Student: The target is a bacterial MmcQ/YjbR family DNA-binding protein, with this sequence: MPTSKQILNKLRRICLSYPDAEESETWGKPHFRVKNKIFCGFGEEEDGTPVIGFKLSMAHQKKVIARSGFWKAPYVGKHGWVSMDASKIKDWKKVEAFVDESFRLIAPKRTLAKLED

The starting design is a 93-residue minibinder: SNSIEEVTEEERAEILKRLKKILKEVDENPDKGIRKLDKVGVYIFKLEDIILLNALIKVTERAIKVLEKKGRKKEAKEYKKRLKEVKAVRDAQ

The two are predicted to dock like this:
């Protein structure tokens, strides 16, 4: 099983590839911000389970939290936040897609214009 | 988005009630109260509501005093760092 540090390093490579993205420690846990707004976070449950947090559209959140290893984030779930058990990641391309959606929901238009399409 | 992204009055009241319970537990059962504070704080940052940020500041200040009184200096230092961060986010609102 990958360590929390190994998982966090993979997440760092994904999140920090985005324009204006910065890593910061928020409440003792690593978070990734665009123009000071959190779009992704990393933490551990009390039992040591690594958890990745990101924001999805409300419709997409509903579908995703029906899957094993995903749940509505406490307190902020009604705002589209999802928590994911990161120890069960089989395909990091799916994590890339979740981070991409979260970034696009949160980043200002000027930052989004820097993405190539 | 506009109204969907904002914390409703009902949502705010519910979270304030939970923070009030944590404040009491920090005094009465510090290990339990501080564990709950550790879990809740990260989510308050995602809501970016000035009233909730101020409530979190109050609970954090109490936790620091309790930790210092009990000689738990390393934890108190961590929460002093967190307190500065919460205040900075509140002031940016």
């Amino acid at each position: 099983m990958p360590t929390s540090k190994q998982i966090l390093n993979k997440l760092r490579r994904i999140c920090l590839s985005y324009p204006d993205a910065e890593e910061s420690e928020t409440w003792g846990k690593p978070h990734f911000r665009v123009k000071n707004k959190i779009f992704c976070g990393f933490g551990e449950e009390e039992d040591g389970t690594p958890v990745i947090g990101f924001k999805l559209s409300m419709a997409h959140q509903k579908k995703v939290i029906a899957r094993s290893g995903f749940w509505k984030a406490p307190y902020v779930g009604k705002h589209g936040w999802v928590s994911m058990d990161a120890s069960k990641i089989k395909d990091w391309k799916k994590v890339e897609a979740f981070v991409d959606e979260s970034f696009r929901l949160i980043a200002p238009k000027r930052t989004l214009a820097k993405l190539e399409d | 988005s506009n109204s969907i992204e904002e914390v409703t009055e009902e949502e705010r009241a519910e979270i304030l009630k939970r923070l009030k319970k944590i404040l009491k537990e920090v005094d009465e059962n510090p290990d339990k109260g501080i564990r709950k504070l550790d879990k809740v704080g990260v989510y308050i940052f995602k809501l970016e509501d000035i009233i909730l940020l101020n409530a979190l500041i109050k609970v954090t200040e109490r936790a620091i005093k309790v930790l210092e009184k009990k000689g738990r200096k390393k934890e108190a230092k961590e929460y002093k760092k967190r307190l500065k961060e919460v205040k900075a986010v509140r002031d940016a609102q």

How does it sit?

Tutor: Its second helix lies across the target's strands and loops. Binder helices 2, 3 and 4 surround the target's W27, while binder Y43, K46 and L47 cover a patch around target Y75, V76 and W81. Every structure and binding outcome here comes from computation, not experiment.

Student: The first step makes F45D and R82L in the binder. F45 rests against target T26 and W27, and R82 touches W27 and hydrogen-bonds to its backbone. Would the model make binding worse or better?

Tutor: Worse, so the start remains the running best. D45 hydrogen-bonds to target W27 and pairs with R33, while L82 keeps only nonpolar contact. The new polar links may not repay losing an aromatic ring and a backbone hydrogen bond.

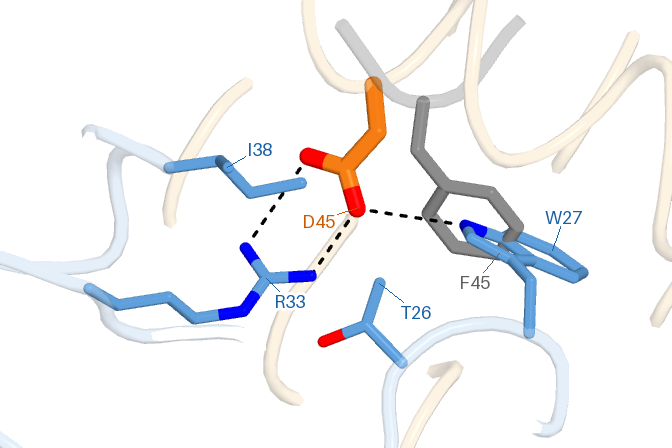
F45D beside target T26, W27, R33 and I38, with the old side chain gray, the new one orange and target residues blue. In every panel, a dashed line is a polar contact in that particular model; the text follows the consensus of the predictions, so the two can differ.

Student: Next are G41L, F45L and K46Y. G41 grazes target W27, F45 meets T26 and W27, and K46 lies along I38, V76 and W81. Do they disrupt predicted association?

Tutor: Yes, severely. L41 reaches target W27 and Y46 adds H31, but L45 loses W27, as do the backbone hydrogen bonds from binder L37 and D38. The added bulk may shift the helix.

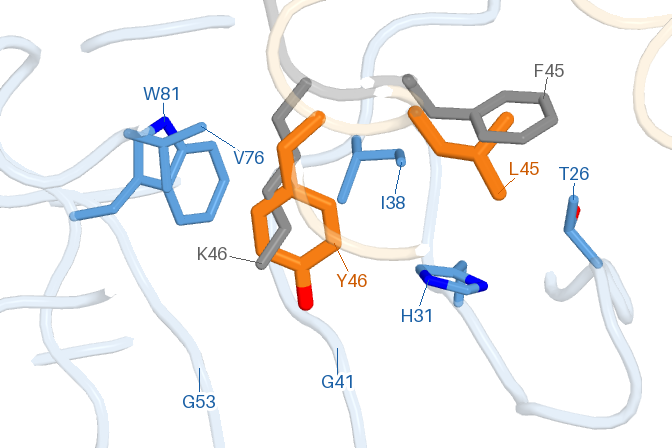
K46Y and F45L near target T26, H31, I38, V76 and W81.

Student: Do E5R, E11K and E78T tend to improve or spoil modelled binding? E5 skims target K55 and H79, E11 hydrogen-bonds to H79, and binder E78 sits near the like-charged target E25.

Tutor: They spoil it badly. T78 leaves the interface, R5 only brushes target H79, and K11 trades its hydrogen bond for contact with target K78. Positive charges probably suit this lysine-bearing edge poorly.

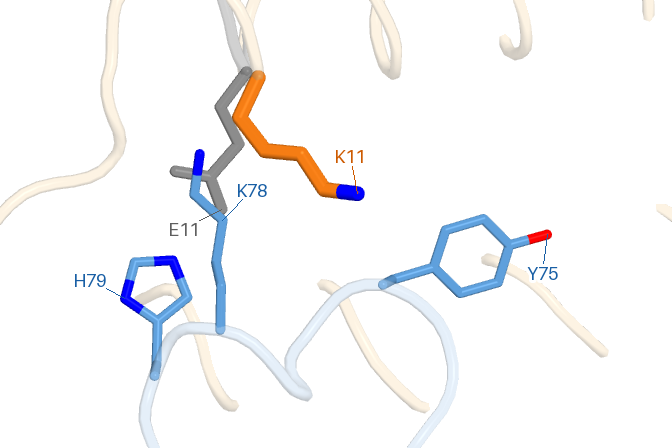
E11K with target Y75, K78 and H79.

Student: Consider E11N, Y43V and K81N. E11 bonds to target H79, Y43 covers P74, Y75 and V76, and K81 forms a salt bridge with target E25. Worse or better in the prediction?

Tutor: Far worse. N11 keeps the hydrogen bond, but V43 no longer reaches target P74 and N81 loses the bridge. Shorter side chains plausibly cover too little, though no single one can be blamed.

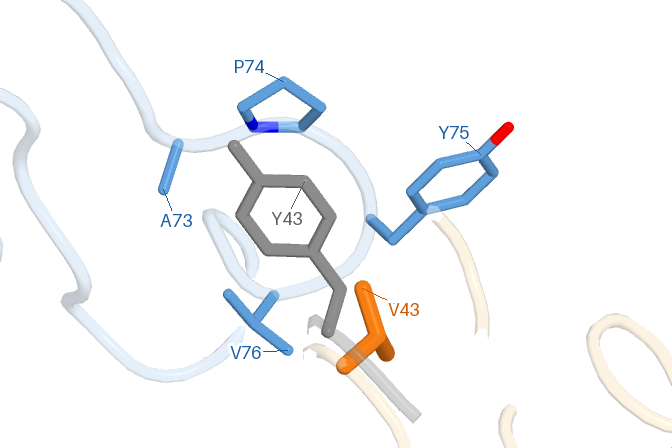
Y43V against target A73, P74, Y75 and V76.

Student: Are K46R, T60L and K81F expected to disrupt association? K46 spans target I38, V76 and W81, T60 touches W27, and K81 pairs with E25.

Tutor: Yes, strongly. R46 retains only target W81, and F81 makes no lasting contact. L60 still meets W27, but binder F45 loses it, suggesting that leucine crowds the pocket around the tryptophan.

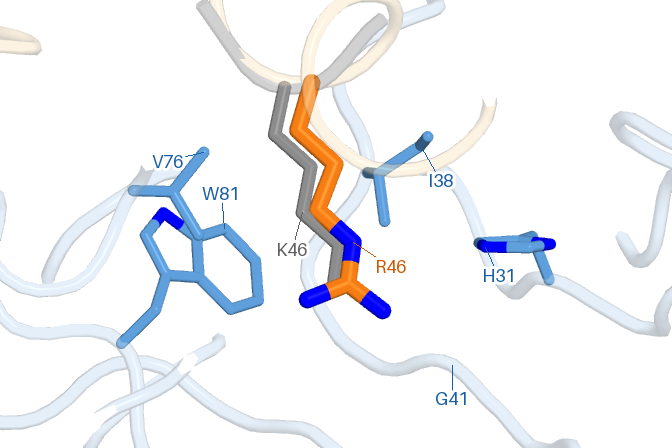
K46R among target H31, I38, V76 and W81.

Student: What about E6K and V40I? E6 hardly reaches target H79, and V40 leans on Y75. Do they improve or spoil predicted binding?

Tutor: They improve it, and this becomes the running best. K6 still hardly reaches target H79, and I40 still leans on Y75. A closer fit or altered charge could help, but the contacts don't explain the gain.

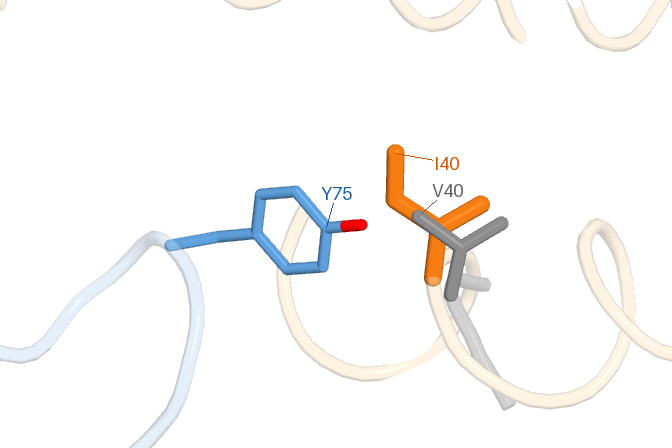
V40I beside target Y75.

Student: On that design come E11A, R82H and E85D. E11 contacts target K78 and H79, R82 and E85 hydrogen-bond to the backbone of W27, and E85 also touches T26. Would modelled binding be worse or better?

Tutor: Much worse. A11 nearly loses target H79, H82 touches W27 without the hydrogen bond, and D85 turns to R33. The shorter residues seem unable to reach the original polar partners.

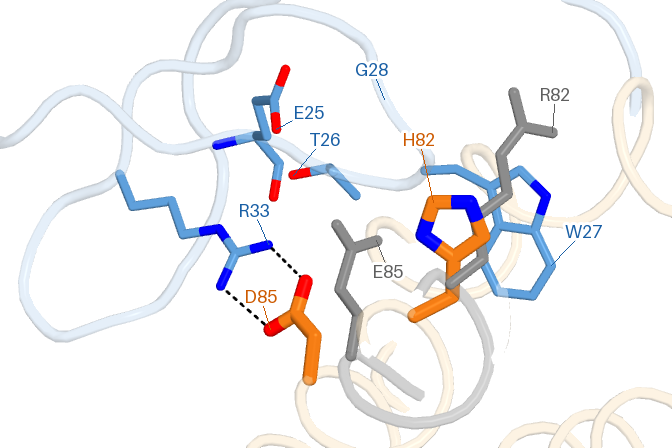
E85D and R82H near target E25, T26, W27 and R33.

Student: Do K46I and E85Q disrupt computed association? K46 lies over target I38, V76 and W81, and E85 meets T26 and the backbone of W27.

Tutor: No, it is about unchanged, so the running best stands. I46 keeps the same partners, and Q85 hydrogen-bonds to the backbone of target E25 and W27. Lysine's hydrocarbon stem probably matters more here than its charge.

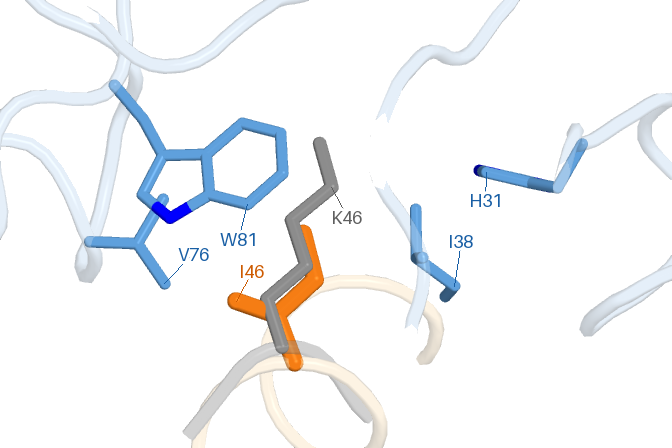
K46I with target H31, I38, V76 and W81.

Student: Now Y43I and T60L, where Y43 covers target P74 through V76 and T60 borders W27. Is binding predicted to improve or suffer?

Tutor: It suffers greatly. I43 holds only target Y75, while L60 stays against W27. Both substitutions echo earlier losses, so a missing ring at 43 and crowding at 60 are each plausible, though neither is isolated.

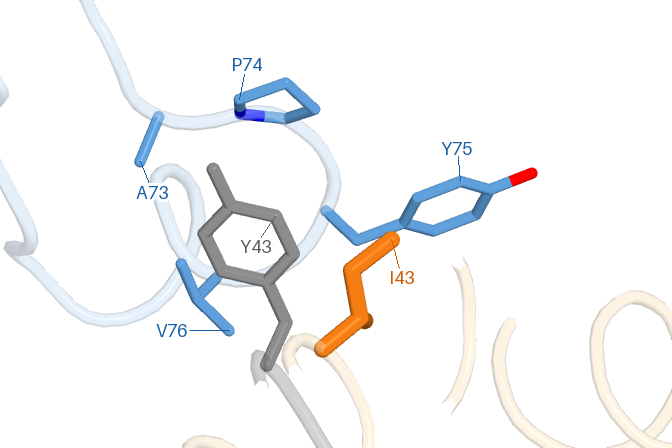
Y43I near target A73, P74, Y75 and V76.

Student: Would V7N and L37Y make predicted binding worse or better? V7 brushes target H79, and L37 touches W27 and hydrogen-bonds to it through the backbone.

Tutor: Far worse. N7 merely grazes target K78. Y37 touches W27 without that hydrogen bond, and binder T60 and K81 lose their partners. The larger ring may unsettle the helices around the tryptophan.

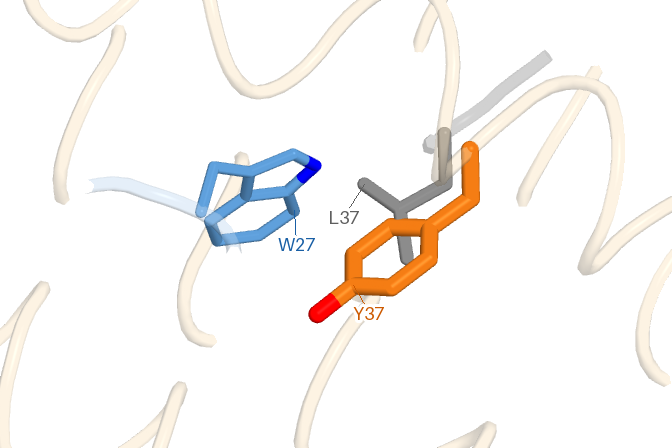
L37Y beside target W27.

Student: K46R returns, this time with V86T. K46 contacts target I38, V76 and W81, and V86 contacts W27. Is modelled association disrupted?

Tutor: No, it is essentially unaffected, and the running best stays. R46 keeps all those partners, while T86 eases away from target W27. Arginine can apparently serve here, which points to T60L, K81F or the combination in its earlier loss.

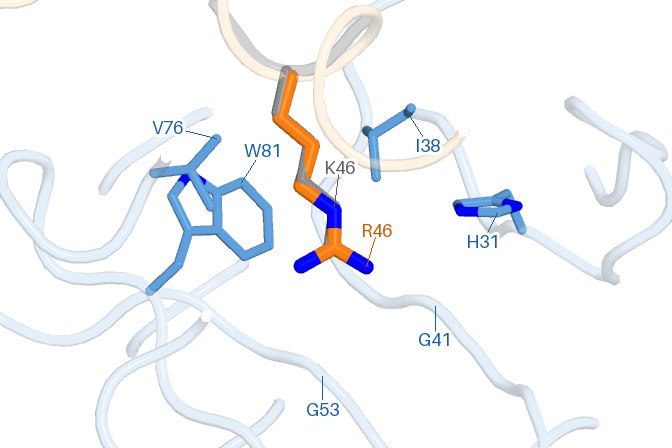
K46R surrounded by target H31, I38, V76 and W81.

Student: Do R18I, E48K and R82K tend to improve or spoil computed binding? R18 meets target Y75, E48 pairs with K37, and R82 bonds to the backbone of W27.

Tutor: They spoil it heavily. I18 keeps target Y75, but K82 loses the backbone bond. K48 gives up its salt bridge, bonding to the backbone of target N36 and approaching the positive R33. That charge reversal is a likely cost.

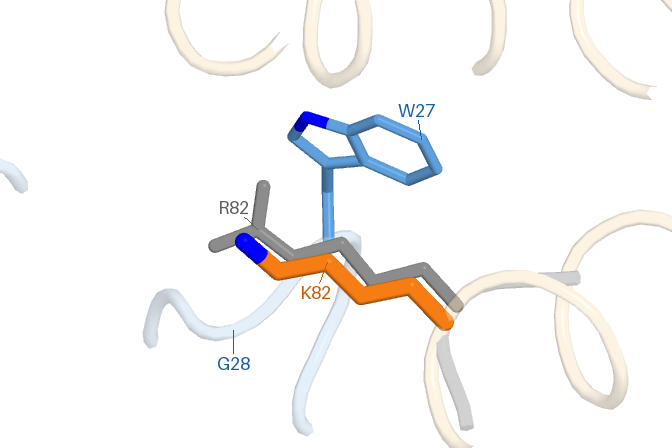
R82K next to target W27 and G28.

Student: Then I15L and K46E. I15 lightly touches target Y75, and K46 stretches across I38, V76 and W81. Worse or better, by prediction?

Tutor: Far worse. L15 loses contact, and E46 on the binder keeps only target I38. A carboxylate on a shorter stem probably suits this nonpolar patch poorly, although I15L may contribute.

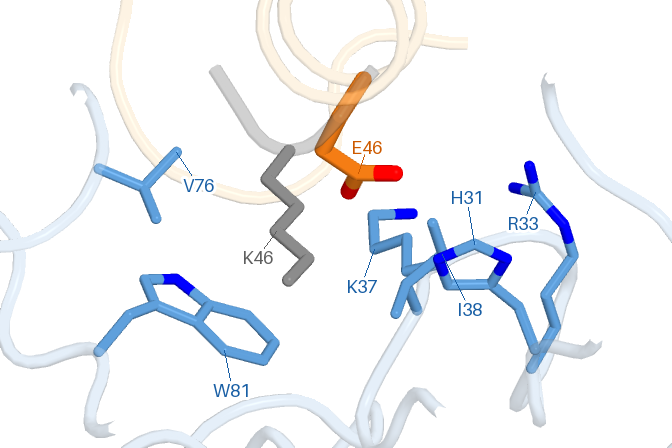
K46E near target H31, R33, I38, V76 and W81.

Student: Are R18K and T60A predicted to disrupt association? R18 rests on target Y75, and T60 on W27.

Tutor: No, it stays about level, and they aren't carried forward. K18 keeps target Y75, while A60 only skims W27. Position 60 seems to tolerate shrinking more readily than growing.

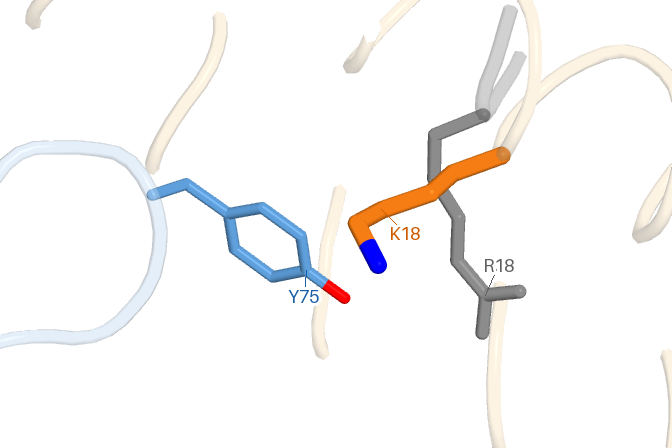
R18K beside target Y75.

Student: Take L37T and E48G. L37 has side-chain and backbone contact with target W27, and E48 bridges to target K37. Do they improve or spoil expected binding?

Tutor: They spoil it. T37 keeps the backbone hydrogen bond but loses the nonpolar contact, and G48 leaves target K37 unpaired. Either loss could account for the decline.

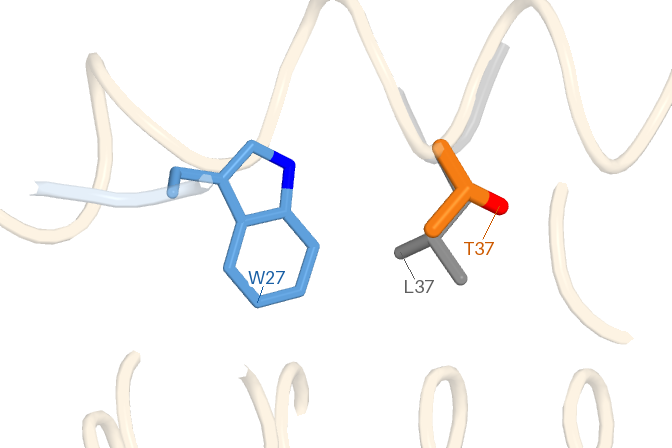
L37T next to target W27.

Student: Neither I4 nor A13 holds a lasting contact with the target. Would I4L and A13E make modelled binding worse or better?

Tutor: Neither, so the running best is unchanged. L4 just brushes target K55, and E13 touches nothing consistently. Both probably contribute too little surface here to matter.

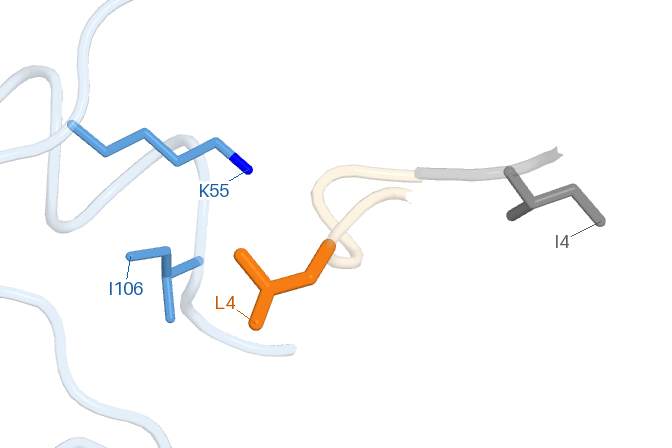
I4L near target K55 and I106, with the old binder laid onto the new pose.

Student: Do E85N and A92T disrupt predicted association? E85 touches target T26 and bonds to the backbone of W27, while A92 grazes N36.

Tutor: No, it is about the same, and they aren't kept. T92 loses its faint contact, and N85 preserves the backbone bond. As with glutamine, that bond seems to matter more than the charge.

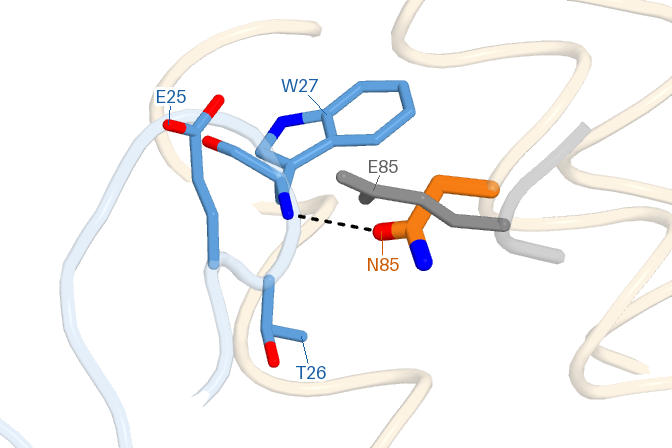
E85N with target E25, T26 and W27.

Student: What of E5Y, I40V and G41A? In the running best, E5 forms a salt bridge with target K55, I40 leans on Y75, and G41 scarcely touches W27. Do they improve or spoil predicted binding?

Tutor: They improve it, giving a new running best. Y5 lies against target K55 and H79 and hydrogen-bonds to W81, while binder N2 and I4 gain target K37, and I4 also reaches I106. V40 keeps Y75, and A41 now presses against W27, though the backbone bonds from binder L37 and D38 disappear. Tyrosine may anchor the N-terminal loop while alanine fills a small gap, but the credit can't be divided.

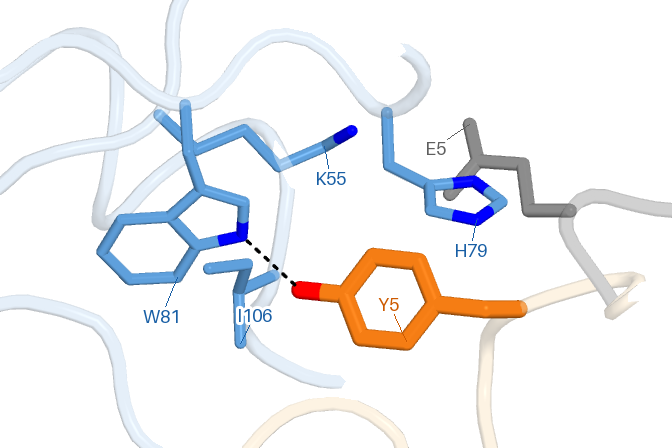
E5Y with target K55, H79, W81 and I106, with the old binder laid onto the new pose.

Student: Which design is best overall?

Tutor: That last one, which carries E5Y, E6K and G41A, with position 40 back to valine. It is predicted to bind better than the start, with a confidently modelled interface. Its sequence is: SNSIYKVTEEERAEILKRLKKILKEVDENPDKGIRKLDKVAVYIFKLEDIILLNALIKVTERAIKVLEKKGRKKEAKEYKKRLKEVKAVRDAQ

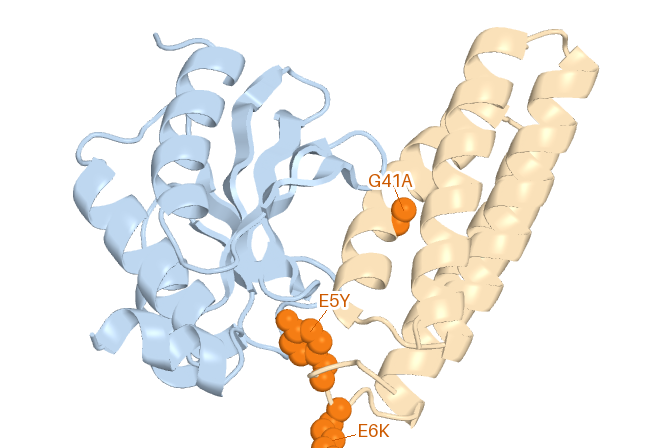
The final complex, with the target pale blue, the binder pale orange and side chains that differ from the start as orange spheres.

Student: So what does this target want from a binder?

Tutor: The predictions favor a snug pocket around target W27, built from binder L37, F45, L56 and R82, with small residues at 41 and 60. Binder position 85 accepts glutamate, glutamine or asparagine, each bonding to the target's backbone.

They also favor tyrosine at binder 43 over target P74 through V76, and substantial hydrocarbon at 46, from lysine, arginine or isoleucine, over target I38, V76 and W81. Around the rim, they favor keeping binder E11 by target H79, E48 by target K37 and K81 by target E25, with Y5 extending the interface.

Designs fare worse in the predictions when they add bulk around target W27, replace binder F45 or Y43 with smaller residues, put an acid at 46, or reverse the charge at 11 or 48. Since substitutions always come in groups, each preference is an inference.